The starting design was an antibody Fv modelled against the molybdopterin synthase sulfur carrier subunit of an Actinomycetes bacterium.

Target: MQQVQVHLFAGARATSSDVIEVSPGTLTSVLEQCIAKYPSLSQAIPQCAYLVNGLTCGDMEQEISAGSRVDVLPRFAGGA

Starting design: VH: QVQLVQSGAELKKPGASVKLSCKASGYTFTLYGISWVKQATGQGLEWIGEIYPASGDTYYNEKFKGRATLTADKSTSTAYMELRSLRSEDSAVYFCARGFGWQPFDIWGTGTTVTVSS VL: DIQMTQSPSSLSASVGDRVTITCKASDHIANFLAWYQQKPGQAPRLLISGGTYRRTGVPSRFSGSGTGKDYTLTISSLQPEDFATYYCQQSLSIPPTFGGGTKVEIK

H: and L: mark the binder's heavy and light chains, unprefixed residues belong to the target, and numbering is sequential along each chain. All structures and binding effects here were computed and would need testing at the bench.

The third heavy-chain loop sat centrally, with H:F100 against P46, Y50 and M60. The first heavy loop lay by T28, the second hydrogen-bonded to Q47, and H:E50 formed a salt bridge with R75. The light chain reached T56, G58, D59 and F76. Each mutant was compared with the parent sequence, meaning the best design up to that point.

The first mutant was H:Y52S + H:A54R + H:F100Y + L:L92T. The original residues touched, respectively, P46 and Q47; Q43 through a backbone hydrogen bond; P46, Y50 and M60; and F76. Predicted binding was greatly diminished. No reliable pose emerged, and although lost packing seemed a plausible cause, no single mutation could be blamed.

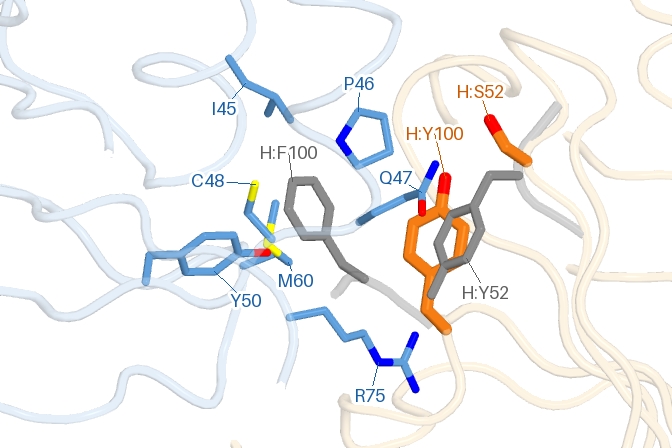
H:F100Y and H:Y52S overlaid on the parent's pose near P46, Q47, Y50 and M60, with old side chains gray, new ones orange and target residues blue. Only one of the repeated predictions is pictured each time, with dashes for its possible hydrogen bonds; the text follows the consensus of the predictions, so the two can differ.

H:Y32H + L:R55K replaced a tyrosine that hydrogen-bonded to T28 and packed on M60, and an arginine that bonded to the G58 backbone and paired with D59. Predicted binding went down, and the complex could not be placed with confidence. Both replacements were shorter and may have fallen short of their partners.

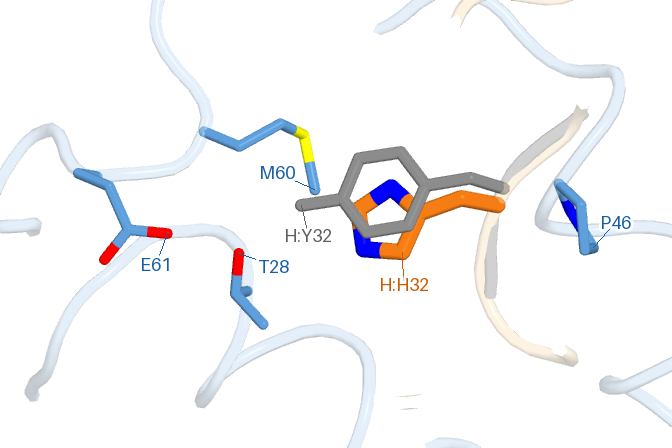
H:Y32H overlaid on the parent's pose near T28, P46, M60 and E61.

L:S49Y enlarged a framework residue that only grazed G58. It left the modelled binder about as sticky as before and was not kept. The tyrosine packed on G58 and D59 while L:R55 lost its contacts with both, suggesting an even trade.

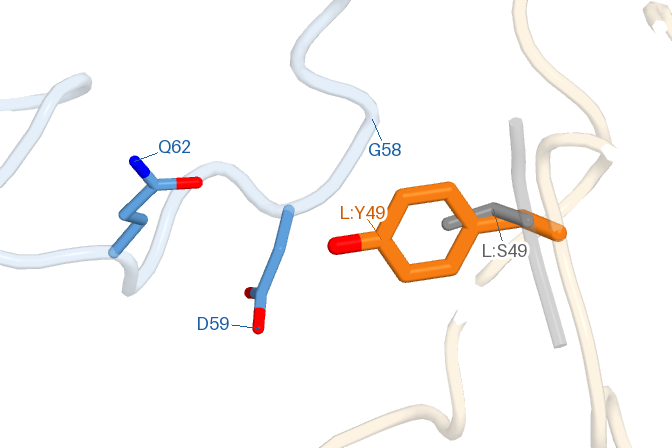
L:S49Y beside G58, D59 and Q62.

H:F100Y + L:R55E altered the ring lying on P46, Y50 and M60 and the arginine holding G58 and D59. The predicted interface was far worse than that of the parent sequence, with no dependable pose. Glutamate could have repelled D59, and the added hydroxyl may have suited the largely nonpolar patch poorly.

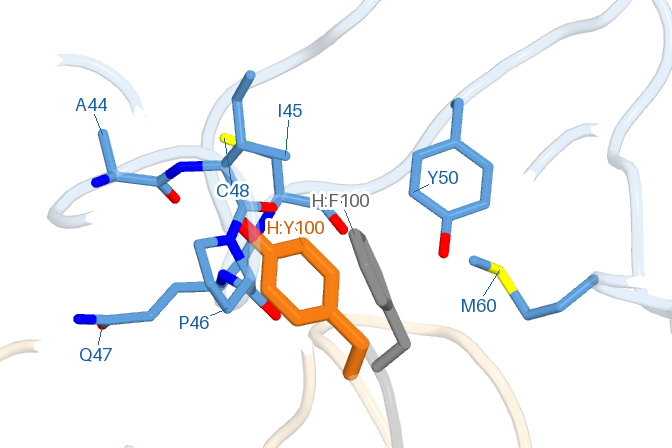
H:F100Y overlaid on the parent's pose near I45, P46, Y50 and M60.

L:I94K was examined next, replacing an isoleucine that packed on R75. Predicted binding was essentially unaffected, and the parent sequence stayed. The lysine sat near the like charge of R75, apparently at little cost, perhaps because both side chains were flexible.

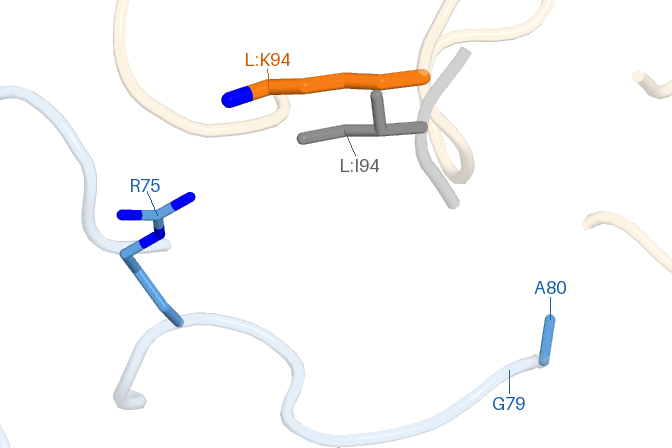
L:I94K beside R75, G79 and A80.

In H:L31R + H:A54H + H:Q103W + L:R55W, the outgoing residues touched, in order, T28 and M60; Q43; Y50 and the C57 backbone; and G58 and D59. Computed binding dropped sharply, and no trustworthy pose was found. Crowding by four larger side chains or loss of polar bonds could have been responsible.

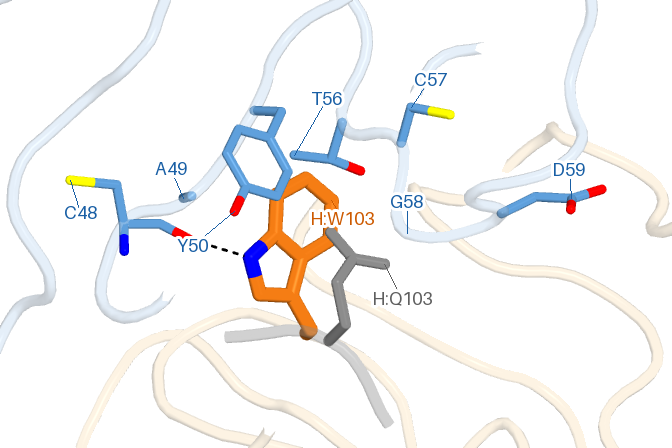
H:Q103W near Y50, T56, C57 and G58.

H:Y59V replaced a tyrosine that hydrogen-bonded to Q47. It made the binder less sticky in the prediction and left its placement uncertain. Valine was short and had no hydroxyl, so this single mutation suggested that reaching Q47 mattered.

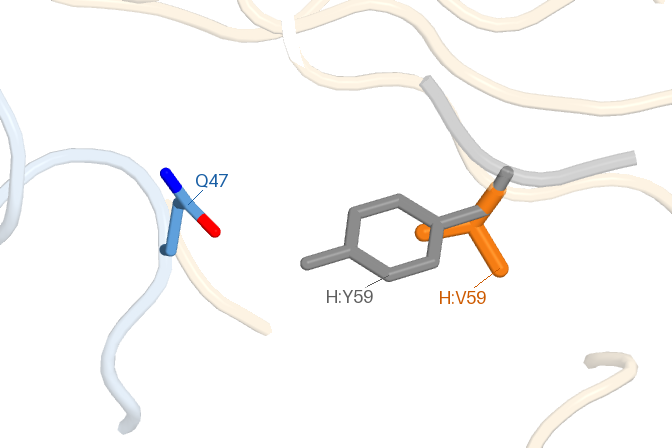
H:Y59V near Q47.

H:L31F changed a leucine that packed on T28 and M60. The predicted interface was better than that of the parent sequence, and the mutant took its place. Phenylalanine kept both contacts and added L31, E32 and I35 on the target helix. The broader nonpolar coverage probably outweighed the losses elsewhere, which included the hydrogen bond from H:T28 to E32.

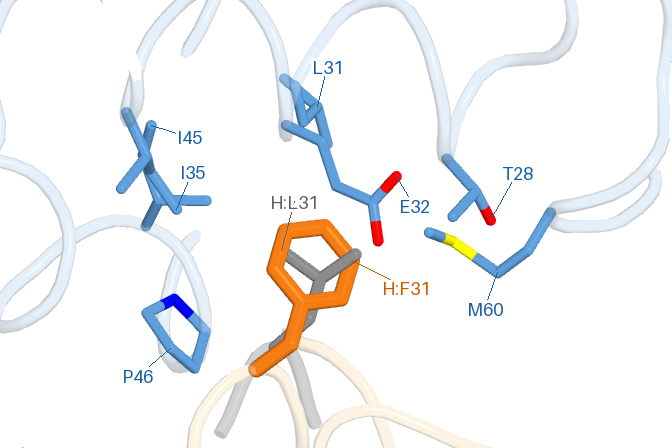
H:L31F among target residues T28, L31, E32, I35 and M60.

The next mutant examined was H:Y52F + H:W102R + L:F32W + L:L92F. These positions had touched, respectively, P46 and Q47; A49, R75 and F76; T56; and, faintly, F76. Predicted binding was enhanced, and all four mutations were carried forward. H:R102 still packed on A49, gave up F76 and hydrogen-bonded to the R75 backbone, while the other three kept much the same contacts. The new bond may have helped, but no mutant isolated it.

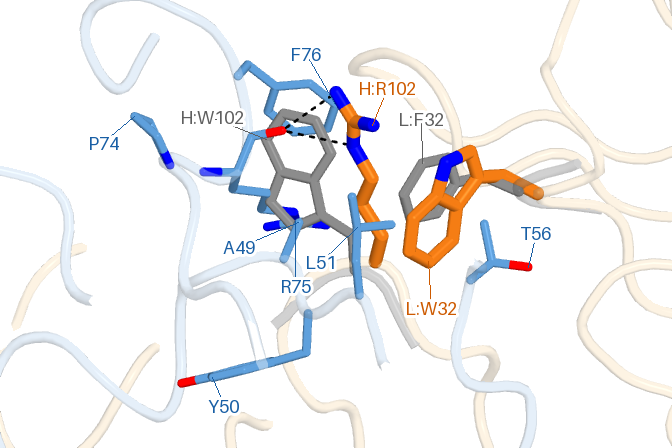
H:W102R and L:F32W near A49, T56, R75 and F76.

L:I94P replaced an isoleucine that by then rested on F76. Modelled binding went down. Proline still packed on F76, two heavy-chain contacts appeared, and H:F31 lost M60. The contacts did not clearly explain the decline, though proline may have constrained the loop.

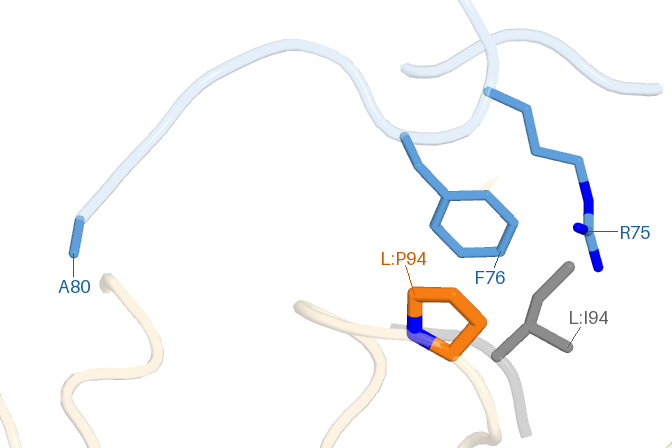
L:I94P beside R75, F76 and A80.

L:A30S + L:G50A changed two small residues that both brushed T56, with the glycine also skimming G58. The pair made the binder stickier in the model and entered the parent sequence. L:S30 remained marginal, L:A50 packed on T56, and L:R55 regained a hydrogen bond to the G58 backbone that had lapsed along the way. The added methyl may have filled a small gap, although the two mutations were not tested apart.

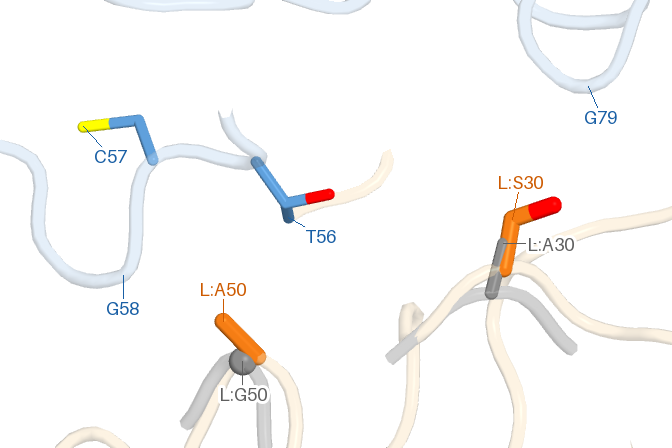
L:G50A and L:A30S near T56, C57 and G58.

H:F31W + L:S49H + L:Y53E + L:R55N replaced the ring covering the T28 to I35 helix and M60, plus three residues gathered around G58 and D59. The predicted interface was much poorer than that of the parent sequence, and no convincing pose remained. Removing a positive charge and adding a negative one beside D59 was probably unfavorable, and tryptophan may have been too bulky.

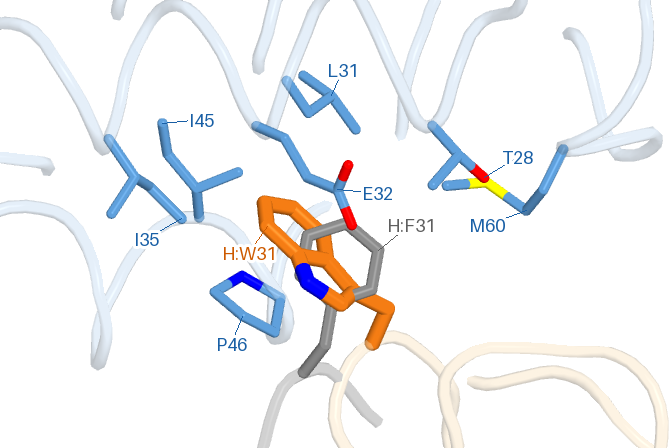
H:F31W near target residues T28, L31, E32, I35 and M60.

L:S93A was then examined at a position that scarcely met F76. Predicted binding was about unchanged, and the mutation was not adopted. Alanine made no steady contact, consistent with a peripheral position.

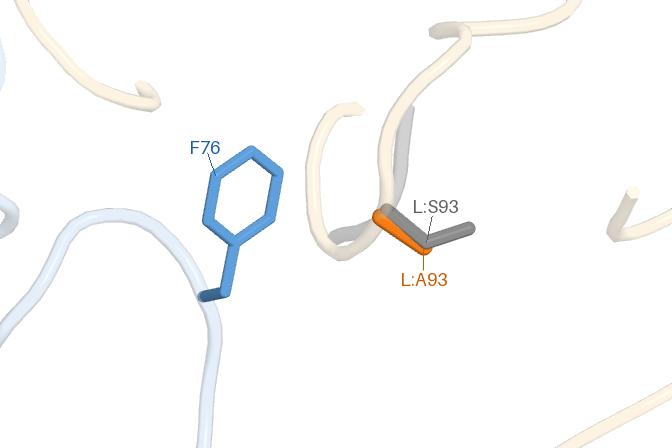
L:S93A near F76.

In H:F52Y + H:F100L + H:R102F + L:Y53T, the outgoing residues contacted, in order, P46, Q47 and R75; L31, I45, P46, Y50 and M60; A49 and R75; and G58 and D59. Computed binding fell steeply, with no reliable pose. Losing two packing rings and the side-chain bond to the R75 backbone could each have contributed.

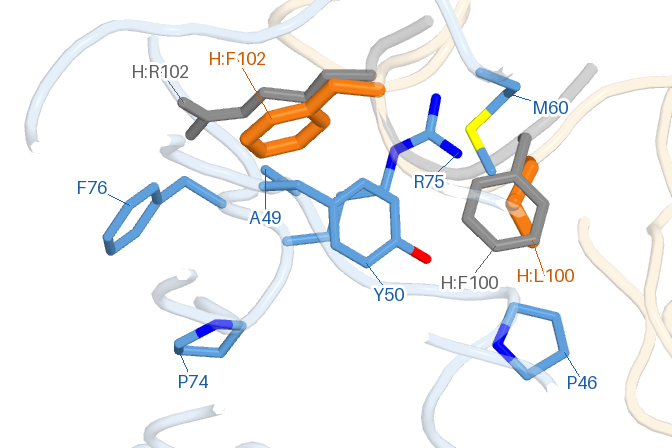
H:F100L and H:R102F near P46, A49, Y50, M60 and R75.

H:F31L + H:Y32I restored leucine where phenylalanine had covered T28, L31, E32, I35 and M60, and replaced a tyrosine only loosely touching T28, P46, M60 and E61. The modelled binder became far less sticky. The pose shifted, H:L31 missed I35 and M60, H:I32 packed on M60, and H:Y59 lost its bond to Q47. New contacts, including a salt bridge from H:R98 to E61, apparently did not compensate. The result fit the earlier preference for phenylalanine, though H:Y32I may have shared the blame.

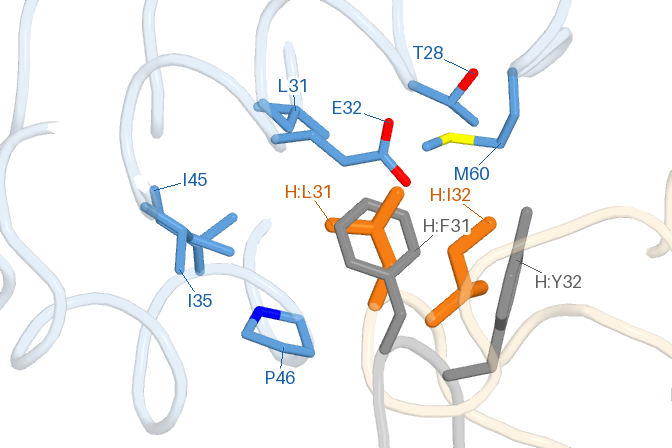
H:F31L and H:Y32I near target residues T28, L31, E32, I35 and M60.

The best design carried H:L31F + H:Y52F + H:W102R + L:A30S + L:F32W + L:G50A + L:L92F. It was predicted to bind far better than the start, with moderate confidence in the modelled interface.

Final design: VH: QVQLVQSGAELKKPGASVKLSCKASGYTFTFYGISWVKQATGQGLEWIGEIFPASGDTYYNEKFKGRATLTADKSTSTAYMELRSLRSEDSAVYFCARGFGRQPFDIWGTGTTVTVSS VL: DIQMTQSPSSLSASVGDRVTITCKASDHISNWLAWYQQKPGQAPRLLISAGTYRRTGVPSRFSGSGTGKDYTLTISSLQPEDFATYYCQQSFSIPPTFGGGTKVEIK

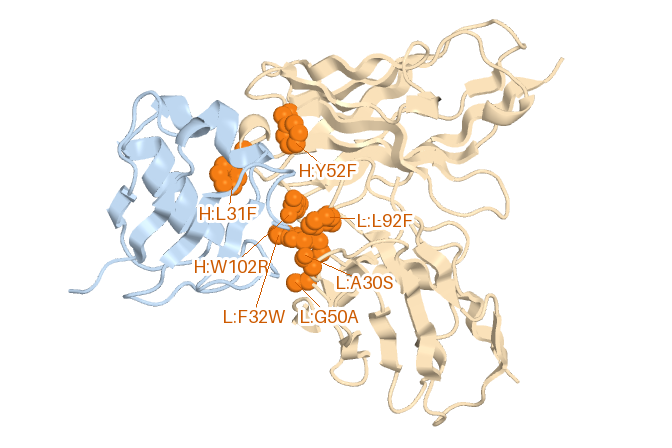
The final complex, with the target pale blue, the binder pale orange and side chains that differ from the start as orange spheres.

Overall, the predictions favored two phenylalanines, H:F31 and H:F100, over the nonpolar surface formed by L31, I35, I45, P46, Y50 and M60. They also favored hydrogen-bonding side chains around Q47 (H:S55, H:D57 and H:Y59), an aromatic H:F52 on P46, and H:E50 and H:R102 engaging the charge and backbone of R75. On the light chain, the preferred arrangement put L:W32 and a small L:A50 against T56, with L:Y53 and a positive L:R55 at G58 and D59.

Single mutants argued against valine at H:59 and proline at L:94, while alanine at L:93 and lysine at L:94 made little predicted difference. Replacing H:F100 or L:R55, or placing acidic residues near D59, always accompanied weaker predicted binding, but only in combined mutants, so those cautions were less certain.